Biochemist: The target is a type-1 domain of human thyroglobulin: PTDCEKQRARMQSLMGSQPAGSTLFVPACTSEGHFLPVQCFNSECYCVDAEGQAIPGTRSAIGKPKKC

The starting antibody Fv, numbered sequentially along its heavy (H:) and light (L:) chains, is: VH: EVQLLESGGGLVQPGGSLRLSCAASGFAVLLRSMSWVRQAPGKGLEWVSSINLNNGKLYYADSVKGRFTISRDNSKNTLYLQMNSLRAEDTAVYYCARAPLGTPPLIYALDVWGQGTTVTVSS VL: QAVLTQPASLSASPGASASLTCTLRSGISVGDYYIYWYQQKPGSPPQYLLRYGSDSDKQQGSGVPSRFSGSKDASANAGILLISGLQSEDEADYYCMIKRNRTLVFGGGTKLTVL

Predicted complex (target, then binder):
């Protein structure tokens, strides 16, 4: 599995072991296992690089298309 | 209330070992990125080591790689720093710190710090 | 060559503003990094103040007064912490930090004196 797929599986497992209503960031991956260029959490979205790190100045609210 | 409490510092000879502990309350250490940051007397802050929540990986400053090991015990809600082959330049106050949850910008903002524990390495 | 350079000290009067700089070394650009700022008073651990990426991508730490703000000066390749309306309690050491290559890097710190 790729880095994104490993992180996603890890964060899904952690979230599944928590009380209902708990929120953790779960990264989104492409069908080929790379980080989706747009990642979102708690009504905010960011562009990320190939390693999943947020790119400064790219924050936007959820509900607006984000071109990265 | 969210708190971090470091312990385990002391006086040790060069080449010796110490294990620092950081007991957390008010949150689960398992669910956070956690870091150790040190400060030599009269000097600035130096990052030492982190556990990254998202990928589960351990990271170390070059100055401590191979000598220090970060770990945690979820049943005790405690973060550890095992320090081996200590040198005079390791003398410092050692702080543990917690990152907030969220996307990558949030997990690097060390938002809660302990009071620190002092390590003195001298013959 | 240090990754982040901060002046060792700075003095300013109560009620005035202080502009604390955090200069990145040549070869890396301030535009590529979030700049994190911390305050440390004598005998105490550091406290998180804020992070700055851009005017639309910034975050104030919990309970941090709005008179603390961040910015960047691209021509100087620097992050900036502005403290307006200086109060005696603002006398402290201030550190900038960036995340680089999966490590965290602090500047050397600036001692702010309020006279």
């Amino acid at each position: 599995p790729t880095d994104c797929e490993k992180q996603r599986a890890r964060m899904q497992s952690l979230m599944g072991s928590q009380p209902a209503g708990s929120t953790l960031f779960v990264p989104a991956c492409t069908s080929e296992g790379h980080f989706l260029p747009v990642q979102c959490f708690n009504s905010e979205c960011y562009c990320v690089d190939a390693e999943g790190q947020a790119i400064p100045g790219t924050r936007s609210a959820i509900g607006k298309p984000k071109k990265c | 209330e969210v708190q971090l409490l470091e312990s385990g510092g002391g006086l040790v000879q060069p080449g010796g070992s110490l294990r620092l502990s950081c007991a957390a309350s008010g949150f689960a250490v398992l669910l956070r990125s956690m870091s150790w940051v040190r400060q030599a007397p009269g000097k600035g802050l130096e990052w030492v080591s982190s556990i990254n929540l998202n990928n589960g990986k351990l990271y170390y400053a070059d100055s401590v790689k191979g000598r220090f090991t970060i770990s945690r015990d979820n049943s005790k809600n405690t973060l550890y720093l095992q320090m081996n082959s200590l040198r005079a330049e390791d003398t410092a106050v050692y702080y543990c710190a917690r990152a907030p949850l969220g996307t990558p910008p949030l997990i690097y903002a060390l938002d809660v710090w302990g009071q620190g524990t002092t390590v003195t390495v001298s013959s | 060559q240090a990754v982040l350079t901060q002046p060792a000290s700075l003095s300013a009067s109560p009620g005035a503003s202080a502009s604390l700089t955090c200069t990145l070394r040549s070869g890396i650009s301030v535009g590529d990094y979030y700049i994190y700022w911390y305050q440390q008073k004598p005998g105490s651990p550091p406290q998180y103040l804020l992070r700055y990426g851009s005017d639309s991508d910034k975050q104030q730490g919990s309970g941090v007064p709005s008179r603390f703000s961040g910015s960047k000066d691209a021509s100087a390749n620097a992050g900036i912490l502005l403290i307006s309306g200086l109060q005696s309690e603002d006398e402290a050491d201030y550190y900038c930090m960036i995340k680089r290559n999966r490590t965290l890097v602090f500047g050397g710190g600036t001692k702010l004196t309020v006279l």

Structural biologist: Every structure and outcome here is predicted, not measured.

Biochemist: Hypothetically, would H:G102T, L:Y33H and L:K99Y make binding worse or better?

Structural biologist: Slightly better, in the prediction. L:Tyr99 still rests against target Gln53 but loses the lysine's hydrogen bond, while the other two positions remain peripheral. Elsewhere, H:Pro104 meets target Tyr46 and L:Tyr34 leaves target Ala54. No substitution can be credited alone, and all three enter the current lead.

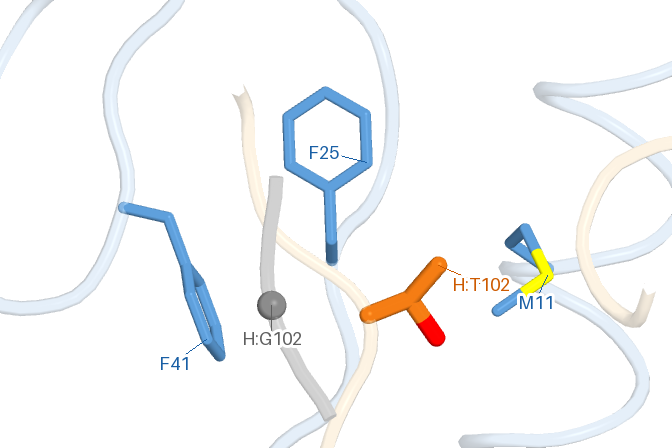
H:G102T near target Met11, Phe25 and Phe41, with the old side chain gray, the new one orange and target residues blue. Only one of the repeated predictions is pictured each time, with dashes for its possible hydrogen bonds; the text counts only contacts that most of the models share.

Biochemist: What does H:N54L do to the strength of the complex?

Structural biologist: It is predicted to strengthen it slightly. In CDR-H2, asparagine only grazes the target, whereas leucine settles against its Gln7, Met11 and Phe25. A nonpolar side chain probably suits this largely greasy patch. The current lead takes it.

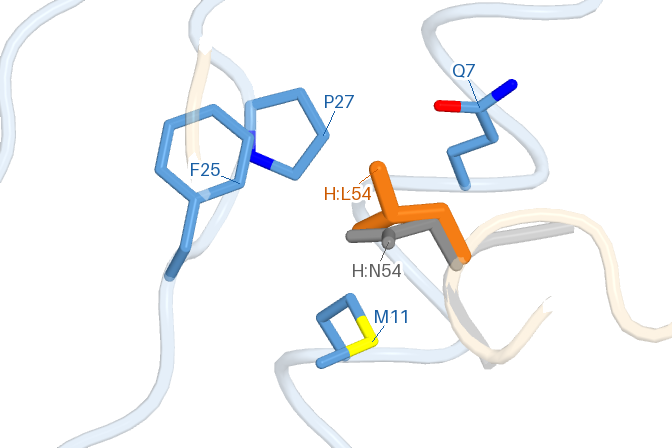
H:N54L with target Gln7, Met11, Phe25 and Pro27.

Biochemist: Should I expect H:L30I and H:T102Y to leave binding intact, or change it?

Structural biologist: Expect it intact. H:Ile30 covers target Leu14 as leucine does, and H:Tyr102 merely skims target Phe41 and Asn42, so the ring seems to bury little surface. Neither is kept.

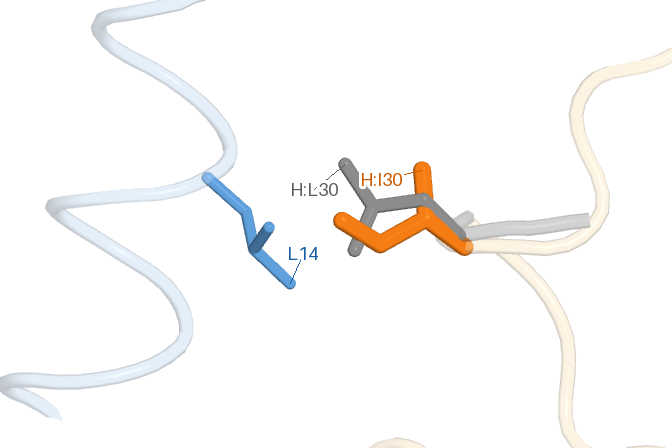
H:L30I beside target Leu14.

Biochemist: Would H:L54S, H:L106H and L:D57Q make binding worse or better?

Structural biologist: Far worse, by prediction, so all are dropped. In the current lead, H:Leu54 covers target Met11 and Phe25, H:Leu106 meets target Gln53, and L:Asp57 lies against target Gly57 and Arg59. Losing nonpolar bulk and a negative charge could matter, but the variant cannot be placed reliably, so its contacts are unknown.

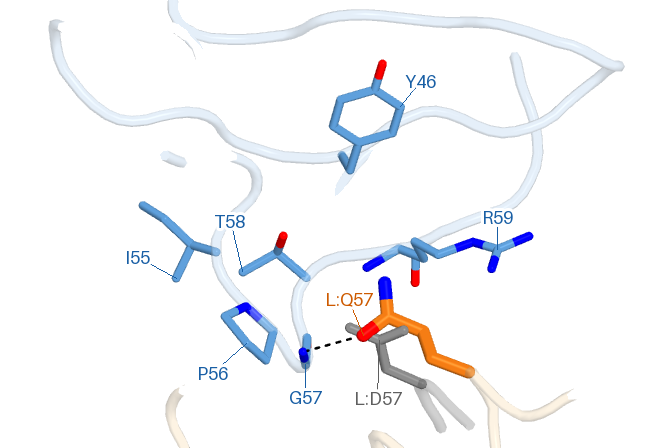
L:D57Q with target Tyr46 and the stretch from Ile55 to Arg59.

Biochemist: What does H:L53V do to the complex?

Structural biologist: It weakens predicted binding and is set aside. This CDR-H2 position keeps its backbone hydrogen bond to target Arg10 but loses its packing against Met11. Valine's shorter reach may be the cost in this background, despite new contacts at H:Thr102.

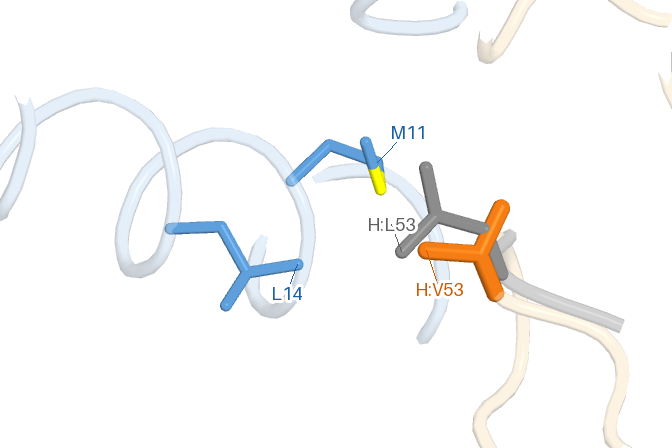
H:L53V with target Met11 and Leu14.

Biochemist: Should I expect H:T103P and L:G53A to change binding?

Structural biologist: Yes, slightly for the better, as modelled. Both positions go from glancing contact to packing: H:Pro103 in CDR-H3 against target Phe25, Phe41 and Tyr46, and L:Ala53 in CDR-L2 against target Pro56. Proline's ring often sits well on aromatic faces. L:Asp57 also gains a salt bridge to target Arg59. Both substitutions join the current lead.

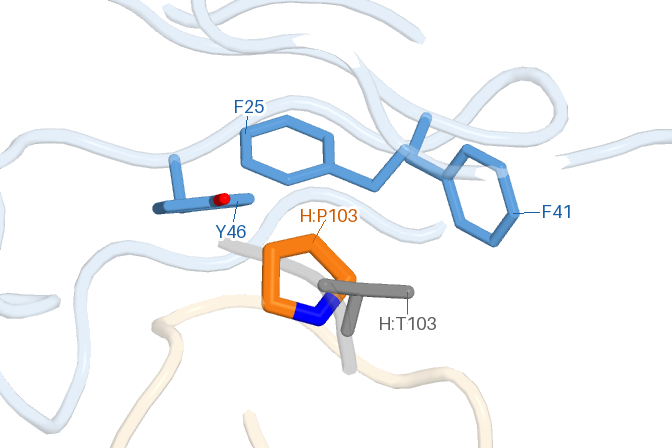
H:T103P with target Phe25, Phe41 and Tyr46.

Biochemist: Would H:L30N, H:L106S and L:Y34I make this a worse binder or a better one?

Structural biologist: Neither, the prediction says. H:Asn30 mostly lets go of target Leu14, H:Ser106 trades packing for a hydrogen bond at target Gln53, and L:Ile34 stays on target Pro56. Extra CDR-H3 packing may offset losing the salt bridge to target Arg59. The current lead stands.

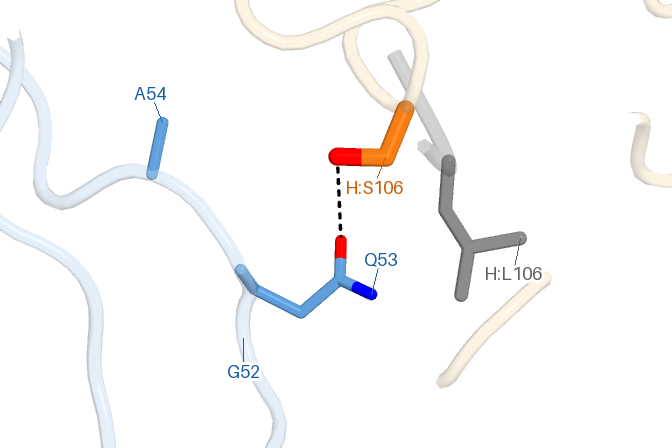
H:L106S with target Gly52, Gln53 and Ala54.

Biochemist: How do H:G56D, H:A99G and H:L101G affect the strength of the complex?

Structural biologist: They weaken it greatly in the model, and none is retained. H:Asp56 gains a salt bridge to target Arg10, but the bridge to target Arg59 disappears and H:Leu54 leaves target Phe25. H:Ala99 and H:Leu101 have little contact to lose, so the two glycines may instead loosen CDR-H3.

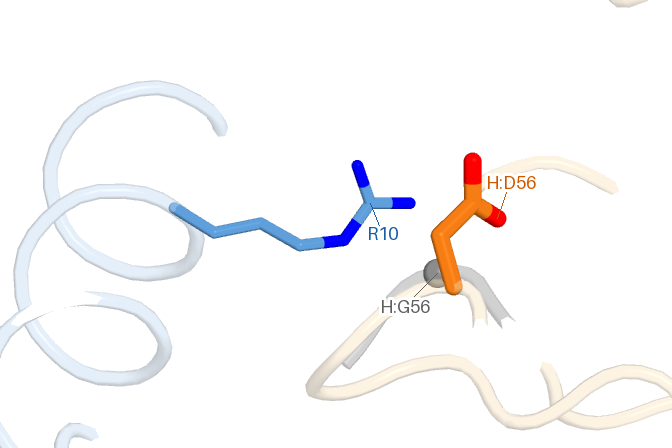
H:G56D beside target Arg10.

Biochemist: Should H:N55W, H:P103V and H:P105H leave binding intact, or change it?

Structural biologist: The predicted change is for the worse. H:Trp55 adds packing on target Gln7 and Gln53, and H:His105 hydrogen-bonds to target Gly52 and Gln53. However, H:Val103 lacks proline's contact with target Tyr46, H:Leu31 leaves target Leu14, and the salt bridge to target Arg59 breaks. Removing two prolines may also relax the loop. These go no further.

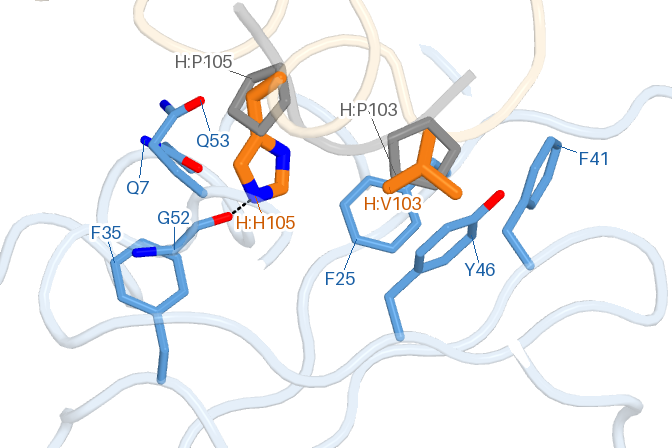
H:P105H and H:P103V with target residues including Phe25, Phe41, Tyr46, Gly52 and Gln53.

Biochemist: Hypothetically, is binding worse or better with H:N55Q, L:R51W and L:D57E?

Structural biologist: Far worse, as computed, so the current lead stays. H:Gln55 rests on target Gln7, and L:Trp51 removes a framework positive charge near target Arg59. Yet L:Glu57 loses aspartate's salt bridge to that arginine and its hydrogen bond to the target's Thr58 backbone. The acid's length may matter, though this trial doesn't isolate it.

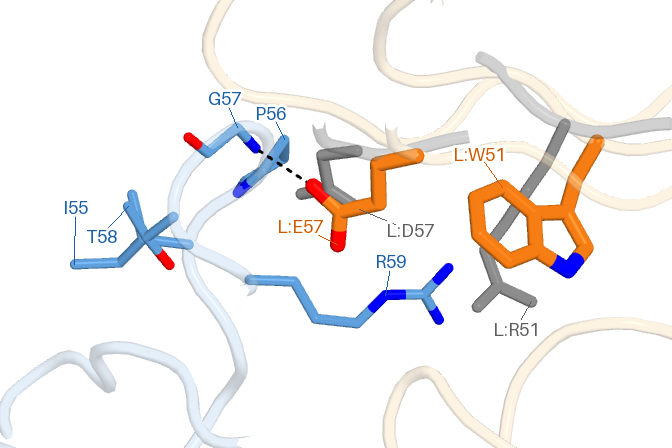
L:D57E and L:R51W with target Ile55 through Arg59.

Biochemist: What does L:H33L do to binding strength?

Structural biologist: Nothing notable is predicted. Either side chain in this CDR-L1 position only brushes target Pro56, which probably leaves little to gain. Histidine stays.

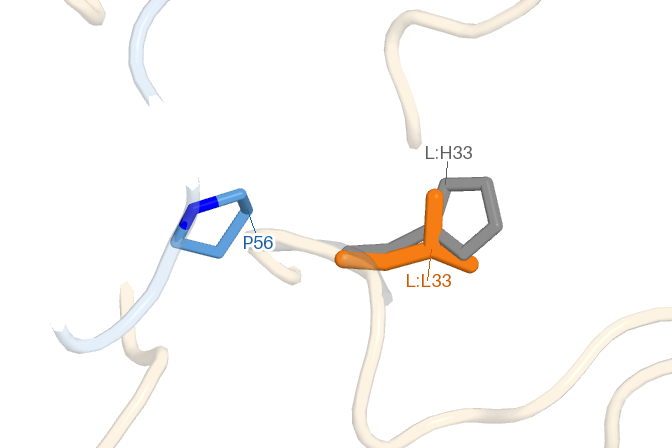
L:H33L beside target Pro56.

Biochemist: Should I expect H:L31Y, H:L54Y and H:L106D to alter binding?

Structural biologist: No, expect about the same. H:Tyr31 adds hydrogen bonding to target Ser17, and H:Asp106 to target Gln53 and Ala54. H:Tyr54 holds target Met11 and Phe25 but loses Gln7, while H:Pro103 leaves target Phe41 and Tyr46. Polar gains may balance packing losses. None carries forward.

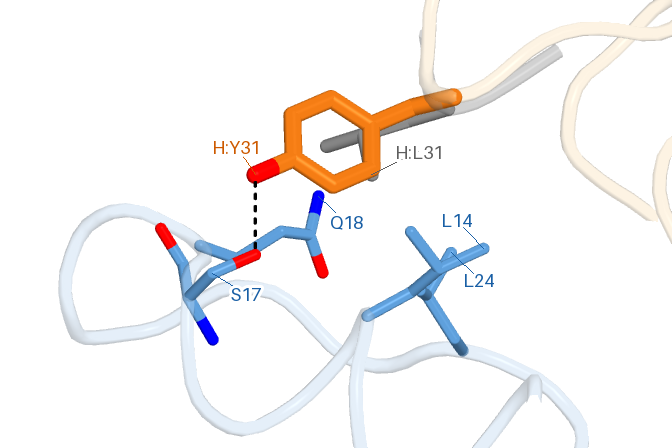
H:L31Y with target Leu14, Ser17, Gln18 and Leu24.

Biochemist: Would H:L53V, H:Y108H and L:D32S make binding worse or better?

Structural biologist: Slightly better, by prediction, and all enter the current lead. H:His108 hydrogen-bonds to target Gln53, where tyrosine has no lasting contact, and L:Ser32 stays marginal to target Pro56. H:Val53 now retains target Met11, so its fit seems to depend on context. Since valine alone fares worse, its partners may supply the gain.

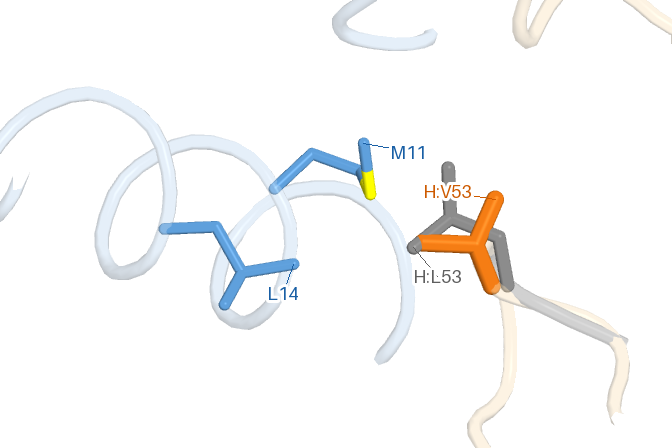
H:L53V near target Met11 and Leu14.

Biochemist: What does H:L30I alone do to the complex?

Structural biologist: Nothing notable to its modelled strength. Both isomers lie against target Leu14 from CDR-H1, suggesting either nonpolar shape serves. Leucine remains.

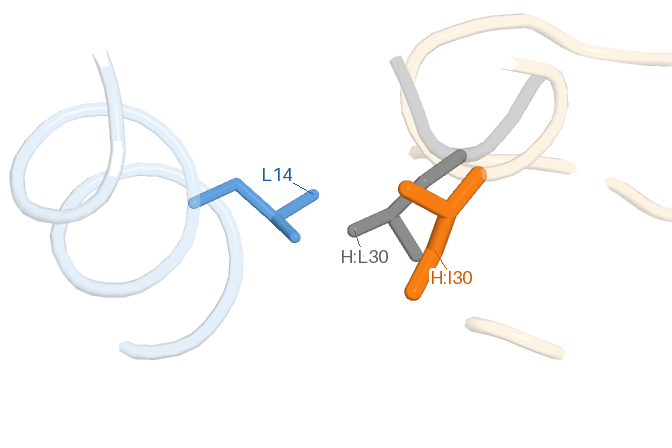
H:L30I with target Leu14.

Biochemist: Should I expect H:T102H and H:P103S to leave binding intact?

Structural biologist: Yes, it is predicted to hold. Unlike threonine, H:His102 presses against target Phe41 and hydrogen-bonds to Asn42, while H:Ser103 gives up proline's aromatic packing. New contacts from H:Pro104 may help compensate. Neither substitution is adopted.

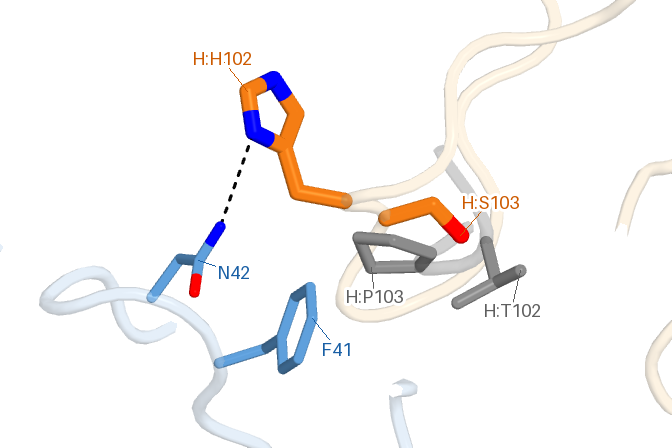
H:T102H and H:P103S with target Phe41 and Asn42, the old binder laid onto the new pose.

Biochemist: Which design is best overall?

Structural biologist: The one carrying H:L53V, H:N54L, H:G102T, H:T103P, H:Y108H, L:D32S, L:Y33H, L:G53A and L:K99Y. It has a confidently modelled interface and is predicted to bind far better than the start: VH: EVQLLESGGGLVQPGGSLRLSCAASGFAVLLRSMSWVRQAPGKGLEWVSSINVLNGKLYYADSVKGRFTISRDNSKNTLYLQMNSLRAEDTAVYYCARAPLTPPPLIHALDVWGQGTTVTVSS VL: QAVLTQPASLSASPGASASLTCTLRSGISVGSHYIYWYQQKPGSPPQYLLRYASDSDKQQGSGVPSRFSGSKDASANAGILLISGLQSEDEADYYCMIYRNRTLVFGGGTKLTVL

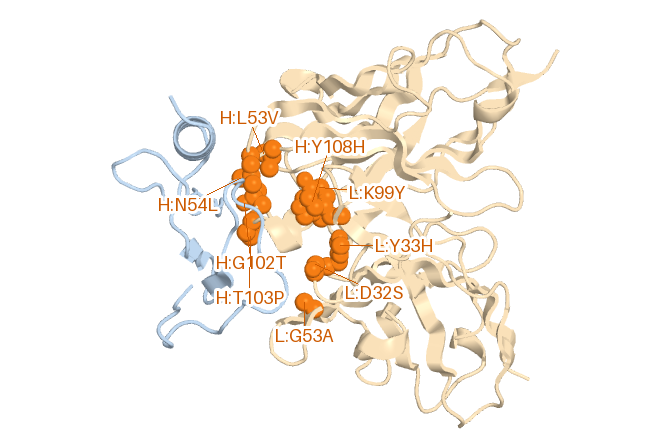
The final complex, target pale blue and binder pale orange, with side chains that differ from the start as orange spheres.

Biochemist: What does this target want from a binder?

Structural biologist: The predictions favor nonpolar side chains at H:30 and H:31 against target Leu14, and at H:53 and H:54 against target Met11. H:Leu54, which also reaches target Phe25, is the only gain shown in isolation. They also favor CDR-H3 packing over target Phe25, Phe41 and Tyr46, here through prolines at H:103 to H:105.

Along the target's loop, its Gln53 takes a hydrogen bond from H:His108 and packing from L:Tyr99, and its Pro56 takes L:Tyr34 and L:Ala53. Opposite charges pair L:Asp57 with target Arg59 and L:Arg102 with target Glu51.

The predictions caution against replacing L:Asp57, putting glycines at H:99 and H:101, or removing the prolines at H:103 and H:105 together, though each warning comes from combined substitutions. An added hydrogen bond or salt bridge is no assurance of better predicted binding when contacts elsewhere are lost.